Nanobody design review: bacterial FeoA family protein

Target, a bacterial FeoA family protein: MVPLAMCKEGEKVVVKGITGGRGIRTRLEGLGIVPGTVMEVLKSGPGPVVVKINGSRVALGFGEAMKIYVEEGA

Starting nanobody, numbered sequentially along the chain: EVQLVESGGGLVQPGRSLTLSCAASGFTISDYIMGWYRQAPGKQRELVAAIPDDIPSYADSVKGRFTISRDNAKNSIYLQMNSLRPEDTALYYCAAYEDDGDDDPYWGQGTQVTVSS

Predicted starting complex, target first:
């Protein structure tokens, strides 16, 4: 289980948990990011992380991506 | 002025150890997400280790060999690198991300680590 920010481009992952306060959890839930959400990492590196969720592209800040814990192999 | 200063790099033989240090000034590291990146010649900069909530995370290529630590009293982070390999040769950067920020991190100047016979 690793932070989303450490995943490589092209990986498919499943969200296992979100750390941090209620504000970040509410914001991510509004984007469809909850435990069980399947994502594909489209861009990884310094700065924003871009993922694909159900055909939509979502950009996440590094801080957000470090607080989303995932498992590989979705 | 925000400043990150890395030190501790050098030329070492395979299998040896180095400790990198990153001293921060102009901000308090406990308010930031601190991490180490590296960039080898001809490669993209990659995240090596980070410590967002006092629970460190590592790239697979360094797990079990590298240890990130934080000393809030010295406003510094460290990277203990053991069992060094030629593949670890890179310019190592300290980075500081604002919590909840979307901006690029603050970067240090980098410290060179060369692992060669």
């Amino acid at each position: 289980m690793v932070p989303l920010a450490m995943c490589k481009e092209g990986e498919k992952v499943v969200v296992k948990g979100i750390t941090g306060g209620r504000g970040i959890r509410t914001r991510l839930e509004g984007l469809g990011i909850v435990p069980g959400t399947v994502m594909e990492v489209l861009k990884s590196g310094p700065g924003p992380v871009v993922v694909k969720i159900n055909g939509s592209r979502v950009a996440l800040g590094f801080g957000e991506a470090m607080k989303i814990y995932v498992e590989e192999g979705a | 002025e925000v400043q990150l200063v890395e030190s501790g790099g050098g030329l070492v033989q395979p299998g040896r150890s180095l400790t990198l240090s990153c001293a921060a000034s102009g901000f308090t590291i406990s308010d930031y997400i601190m991490g180490w990146y590296r960039q080898a010649p001809g490669k993209q900069r990659e995240l090596v280790a980070a410590i967002p909530d006092d629970i460190p995370s590592y790239a697979d290529s360094v797990k079990g060999r590298f240890t990130i630590s934080r000393d809030n009293a010295k406003n510094s982070i460290y990277l203990q690198m053991n069992s060094l390999r030629p593949e670890d040769t890179a310019l190592y950067y300290c980075a500081a991300y604002e919590d909840d920020g979307d901006d690029d991190p603050y970067w240090g100047q980098g410290t060179q680590v060369t692992v060669s016979s």

Every structure here, and every gain, loss or lack of effect, was computed rather than measured.

Candidate 1. The binder received two changes, Ile33 to Arg in CDR1 and Tyr58 to Trp in CDR2. Ile33 had only grazed target Phe62, Gly63 and Lys67, and Tyr58 had grazed target Met6. The variant was predicted to associate about as readily as the starting design, which remained the parent sequence, the best so far. The nanobody took a different pose, with Trp58 against target Met1. Arg33 hydrogen-bonded to target Thr19 and the Gly20 backbone but lay near the like charge of target Arg25, which may have offset those bonds.

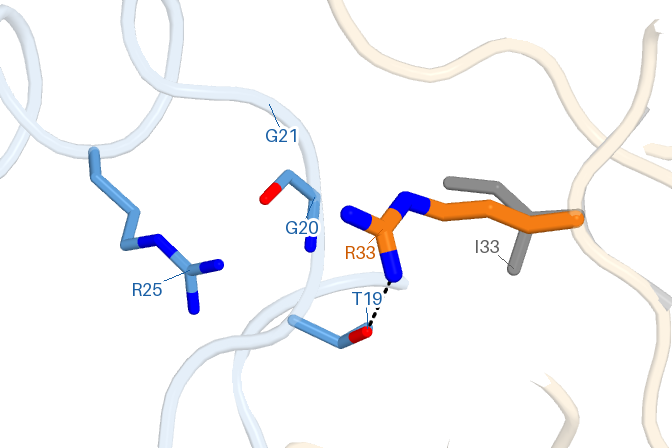
Ile33 to Arg, with the old binder laid onto the new pose, showing the old side chain in gray, the new one in orange and target Thr19, Gly20, Gly21 and Arg25 in blue. Each close-up shows one of several predicted models, with close polar atoms joined by dashes; the discussion ignores those that don't recur across predictions.

Candidate 2. The change was Gly101 to Phe in CDR3, where the glycine had scarcely reached target Gly61. Judged against the parent sequence, it improved predicted binding and was carried forward. The ring lay against target Arg27 and Glu64, probably covering the nonpolar stretches of their side chains. Binder Leu47 also gained contact with target Ala5, and binder Ala50 with target Phe62, while a salt bridge to target Lys67 passed from binder Asp99 to Asp53.

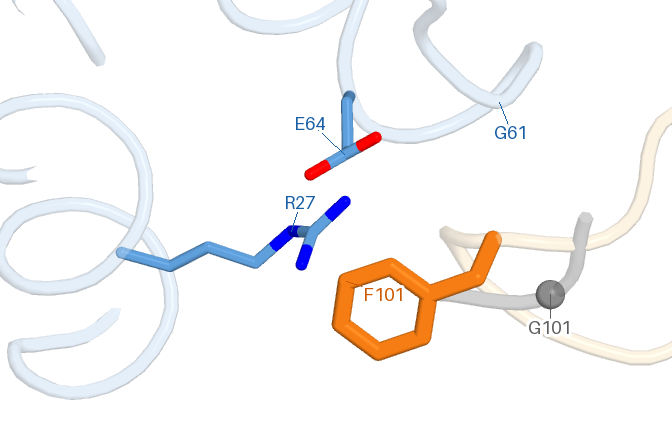
Gly101 to Phe, with target Arg27, Gly61 and Glu64.

Candidate 3. The change was Asp100 to Thr in CDR3. The aspartate had rested against target Ile24 and Gly63, made backbone-to-backbone hydrogen bonds with Gly63 and Glu64, and formed a salt bridge with Lys67. The sequence containing Thr100 was predicted to bind more loosely and was dropped. No reliable pose emerged, so the loss of the charge pair was only a plausible explanation.

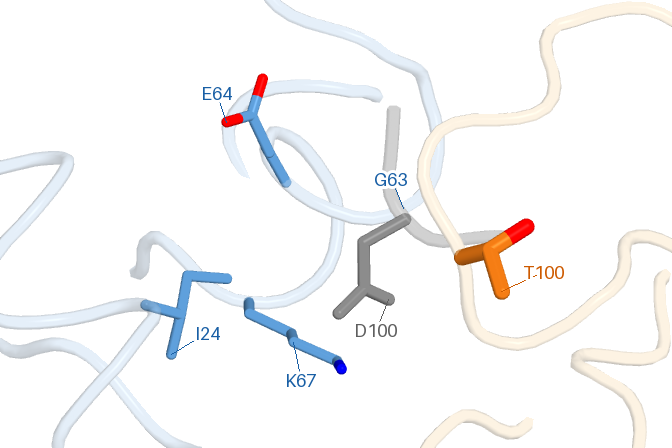
Asp100 to Thr, with target Ile24, Gly63, Glu64 and Lys67.

Candidate 4. Asp100 to Arg reversed the charge of the same binder residue, the partner of target Lys67. This variant was computed to associate less readily than the parent sequence, so Asp100 stayed. Its placement was again uncertain, but a positive side chain would be expected to forfeit the salt bridge and might repel the lysine.

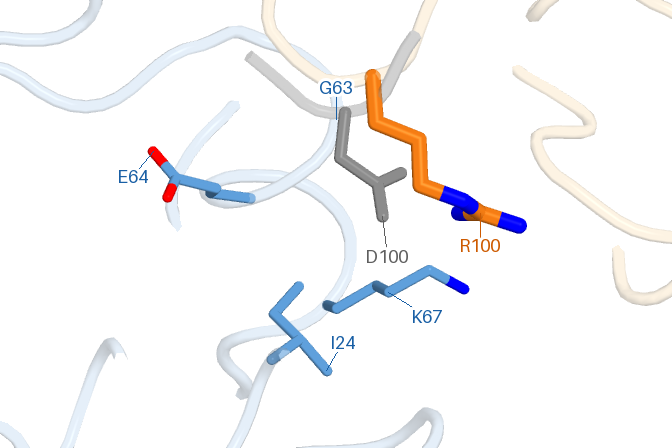
Asp100 to Arg, with target Ile24, Gly63, Glu64 and Lys67.

Candidate 5. Tyr97 to Arg replaced a CDR3 ring that had leaned on target Phe62. Relative to the parent sequence, the change greatly diminished predicted binding and was discarded. The complex could not be modelled with confidence, though a flexible, charged side chain was probably a poor substitute at this aromatic contact.

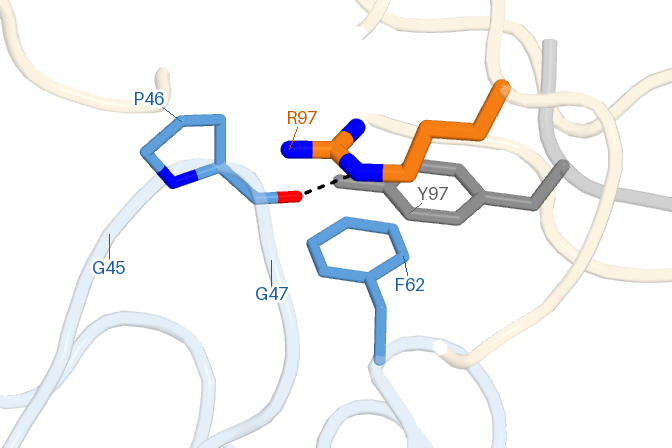
Tyr97 to Arg, with target Gly45, Pro46, Gly47 and Phe62.

Candidate 6. The change was Tyr58 to Asn, at the CDR2 position that grazed target Met6. The resulting sequence bound with about the same predicted tightness, and the parent sequence was retained. Asn58 made equally faint contact with that methionine, suggesting that the ring had contributed little.

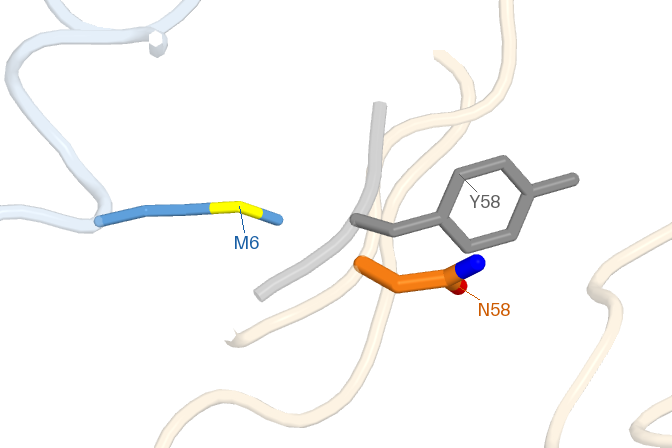
Tyr58 to Asn, with target Met6.

Candidate 7. Ile29 to Val in CDR1 came with Asp103 to Tyr in CDR3. Ile29 had made no lasting target contact, whereas Asp103 had rested on target Gly47 and Pro48. The variant was predicted to associate more readily than the parent sequence, and both changes were kept. Val29 likewise had no steady partner, while Tyr103 spread over target Pro48, Leu60 and Gly61 and made a backbone-to-backbone hydrogen bond with Gly47. Trading a charge for a ring on this uncharged patch was the likelier cause, although neither change was tested alone.

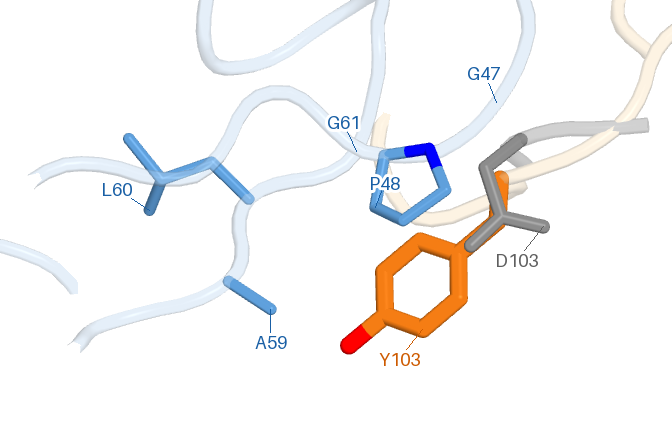
Asp103 to Tyr, with target Gly47, Pro48, Ala59, Leu60 and Gly61.

Candidate 8. Tyr97 to His put a smaller, more polar ring at the binder position facing target Phe62. Judged against the parent sequence, it reduced computed binding and was not kept. His97 still met that phenylalanine, but probably offered it less hydrophobic surface than tyrosine had.

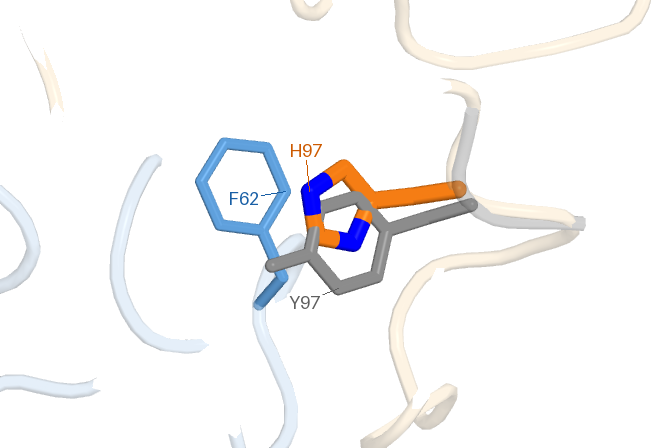
Tyr97 to His, with target Phe62.

Candidate 9. The change was Ile33 to Phe in CDR1, where the isoleucine by now sat against target Phe62. The sequence containing Phe33 was predicted to bind more loosely and was set aside. The ring touched both Phe62 and Lys67 of the target, while binder Asp100 lost its packing against that lysine. The added bulk may have disturbed an existing interaction.

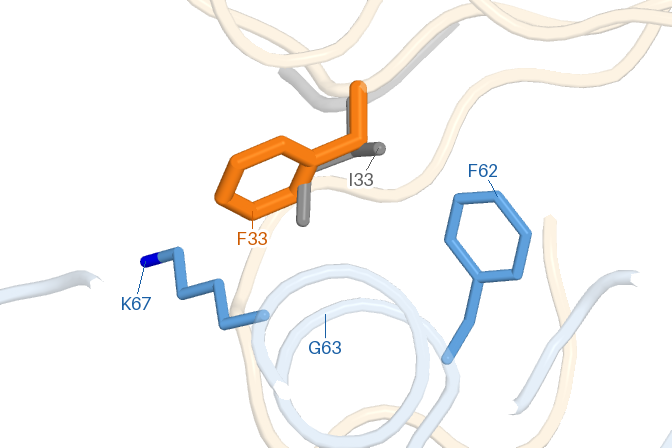
Ile33 to Phe, with target Phe62, Gly63 and Lys67.

Candidate 10. The binder changes were Tyr58 to Trp and Phe101 to Asp. Tyr58 had skimmed target Met6, and Phe101 had covered target Arg27 and Glu64. The variant was modelled as associating less readily than the parent sequence, and neither change was kept. Trp58 remained peripheral, Asp101 hardly reached target Gly61 and Glu64, and binder Tyr103 lost its backbone hydrogen bond to target Gly47. Removing the ring and placing an acid near a glutamate seemed the likelier cause, though the pairing left this unproven.

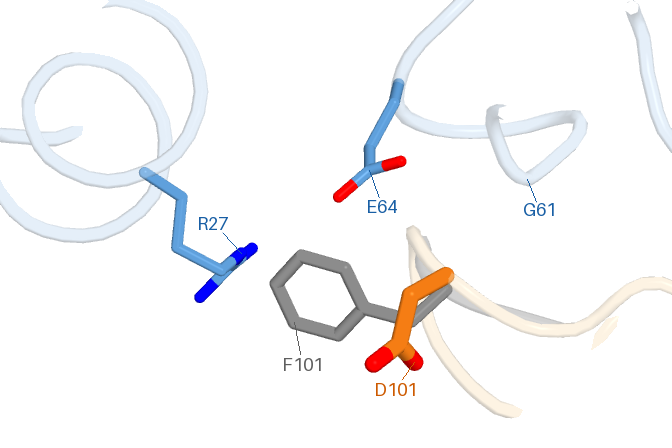
Phe101 to Asp, with target Arg27, Gly61 and Glu64.

Candidate 11. Ser57 to Phe in CDR2 accompanied Asp100 to Ser in CDR3. Ser57 had touched target Pro3, and Asp100 had engaged target Ile24, Gly63, Glu64 and Lys67. Compared with the parent sequence, the pair diminished predicted binding and was dropped. Phe57 reached target Pro3, Met6, Met66 and Tyr69. Ser100 kept the backbone hydrogen bonds but lost target Ile24 and offered Lys67 a hydrogen bond in place of the salt bridge. Binder Leu47 also left target Ala5, and binder Tyr103 lost its bond to target Gly47. The missing charge, crowding by Phe57, or both could have been responsible.

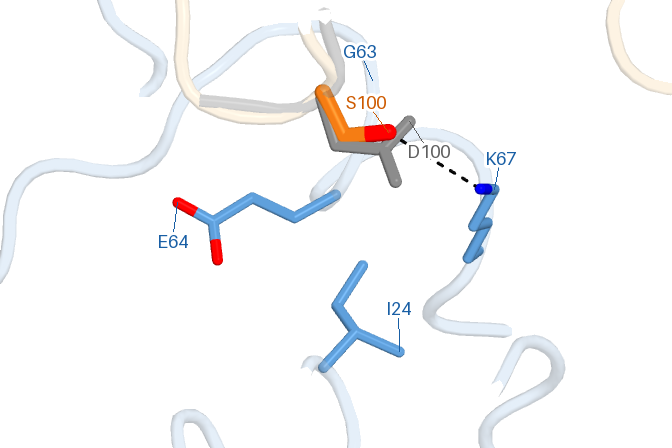
Asp100 to Ser, with target Ile24, Gly63, Glu64 and Lys67.

Candidate 12. The change was Pro52 to Asp in CDR2, where the proline had lain against target Met66. The sequence containing Asp52 was predicted to bind more tightly and became the parent sequence. Asp52 formed a salt bridge with target Lys67, and binder Asp53 gave up its own. Since one bridge replaced another, the gain may have reflected better geometry from position 52 or a loop freed of proline's constraint.

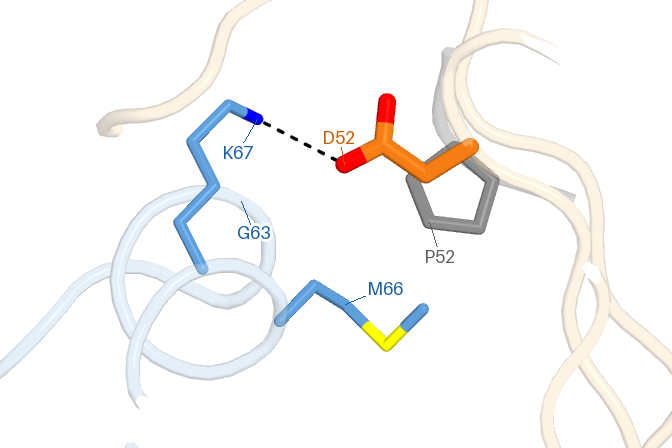
Pro52 to Asp, with target Gly63, Met66 and Lys67.

Candidate 13. Ser57 to Ala removed a CDR2 hydroxyl from a residue then touching target Pro3 and Met6. The variant was computed to associate more readily than the parent sequence and replaced it. Ala57 had the same partners, so the contacts alone did not explain the gain. A methyl group may simply have suited these nonpolar neighbours better.

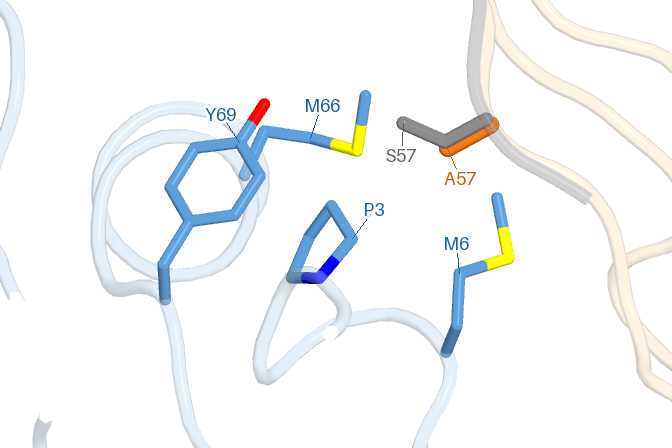
Ser57 to Ala, with target Pro3, Met6, Met66 and Tyr69.

Candidate 14. The binder changes were Ala57 to Ile and Tyr103 to Thr. Ala57 had met target Pro3 and Met6, and Tyr103 had covered target Gly47, Pro48, Leu60 and Gly61. Judged against the parent sequence, they weakened predicted binding and were discarded. Ile57 added target Met66 to its partners, while Thr103 retained only target Pro48. Binder Tyr37 and Asp52 gained contact with target Pro46 and Met66, respectively, and binder Glu46 formed a salt bridge with target Lys8. The lost ring may have outweighed these additions, but Ile57 could also have carried a cost.

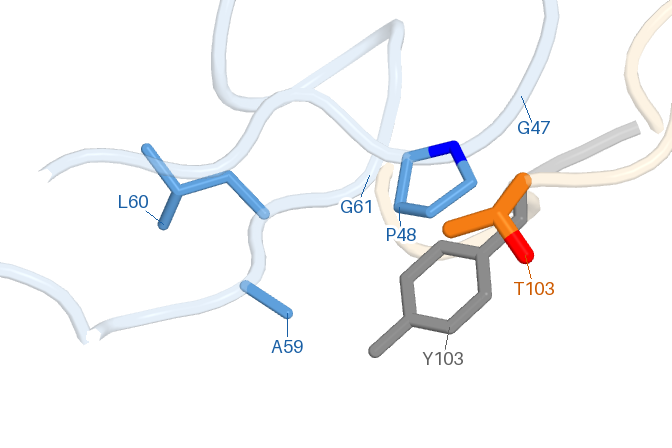
Tyr103 to Thr, with target Gly47, Pro48, Ala59, Leu60 and Gly61.

Candidate 15. Tyr103 to Asn, made alone, replaced the binder ring spanning target Gly47, Pro48, Leu60 and Gly61. This sequence was predicted to bind more loosely, so Tyr103 stayed. Asn103 kept target Gly47 and Pro48 and hydrogen-bonded to the Phe62 backbone, but no longer covered Leu60 or Gly61. Binder Asp102 lost its own backbone bond to target Phe62, binder Leu47 left target Ala5, and binder Tyr37 replaced Arg45 against target Pro46. The new polar contact apparently could not repay those losses.

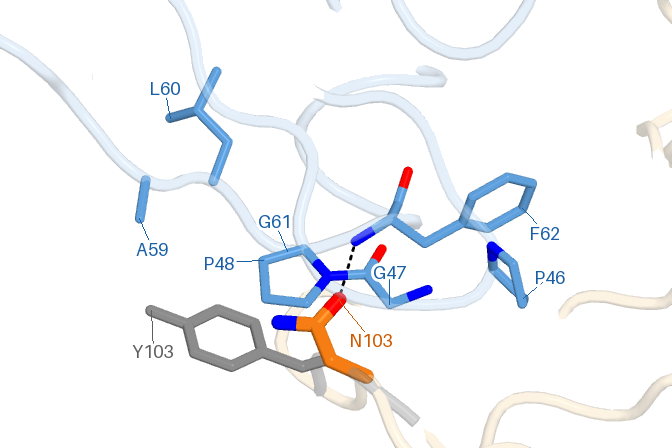
Tyr103 to Asn, with target Pro46 through Pro48 and Ala59 through Phe62.

Candidate 16. Tyr97 to Val exchanged the binder ring on target Phe62 for a short, branched side chain. The variant was predicted to associate far less readily than the parent sequence and was dropped. Val97 still touched the phenylalanine, but binder Ala50 no longer did. Together with the Arg and His results, this suggested that the site favored a large aromatic ring and that hydrophobicity alone was insufficient.

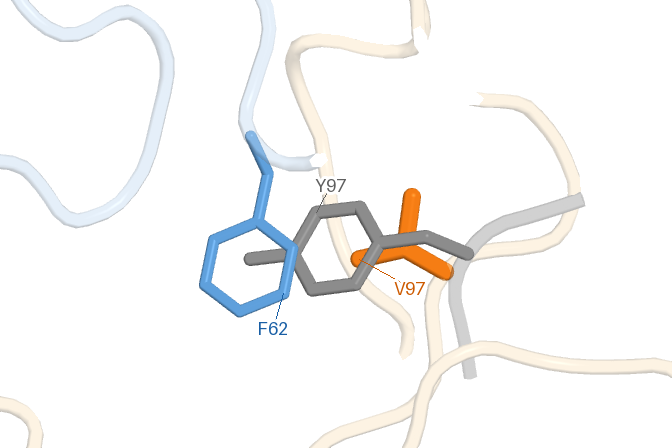
Tyr97 to Val, with target Phe62.

Candidate 17. The change was Asp102 to Thr in CDR3, at a residue whose backbone had hydrogen-bonded to that of target Phe62. It made essentially no difference to predicted binding, and the parent sequence stood. Thr102 preserved the bond, which probably explained the tolerance, as the side chain took no part in it. Binder Tyr37 gained contact with target Pro46, while binder Leu47 and Tyr103 lost contact with target Ala5 and Gly47, respectively.

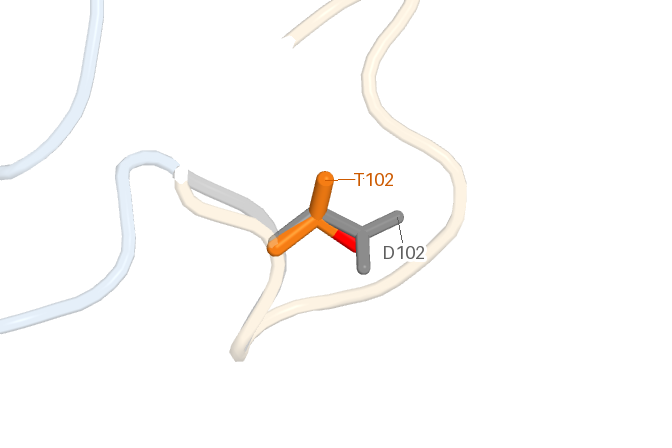
Asp102 to Thr, with no target residue close enough to be drawn.

The best design overall was candidate 13, which carried Ile29 to Val, Pro52 to Asp, Ser57 to Ala, Gly101 to Phe and Asp103 to Tyr. It was predicted to bind far better than the starting nanobody, and its interface was modelled with confidence.

Final sequence: EVQLVESGGGLVQPGRSLTLSCAASGFTVSDYIMGWYRQAPGKQRELVAAIDDDIPAYADSVKGRFTISRDNAKNSIYLQMNSLRPEDTALYYCAAYEDDFDYDPYWGQGTQVTVSS

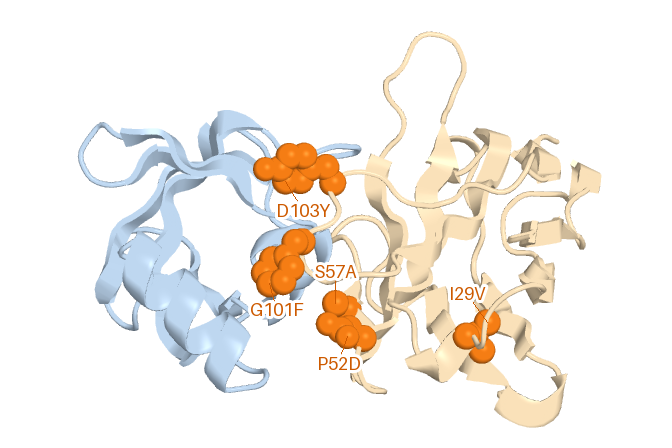
The whole final complex, with the target in pale blue, the binder in pale orange and the side chains that differ from the start as orange spheres.

The predictions favored a binder that surrounded target Phe62 with largely nonpolar side chains, here Ile33, Leu47, Ala50 and Tyr97. Tyr97 was the most sensitive position tested. They also favored two further CDR3 rings, Phe101 against target Arg27 and Glu64, and Tyr103 across target Gly47, Pro48, Leu60 and Gly61. Target Lys67 was best served by acids at binder positions 52 and 100, and target Pro3 and Met6 by a small nonpolar residue at binder position 57. Backbone hydrogen bonds from binder residues 100 and 102 held CDR3 along target Phe62 through Glu64. Framework Arg45 and Trp107 covered target Pro46 but were never varied.

The predictions argued against replacing binder Tyr97, removing the charge of Asp100, enlarging Ile33 to Phe, or exchanging the rings at 101 and 103 for small polar residues. Larger residues at 57 appeared only alongside other changes, so their cost remained uncertain, while positions 58 and 102 each tolerated a single change. Added contacts did not by themselves improve predicted binding, and the favored designs kept both the aromatic packing and the salt bridges to target Lys67 intact.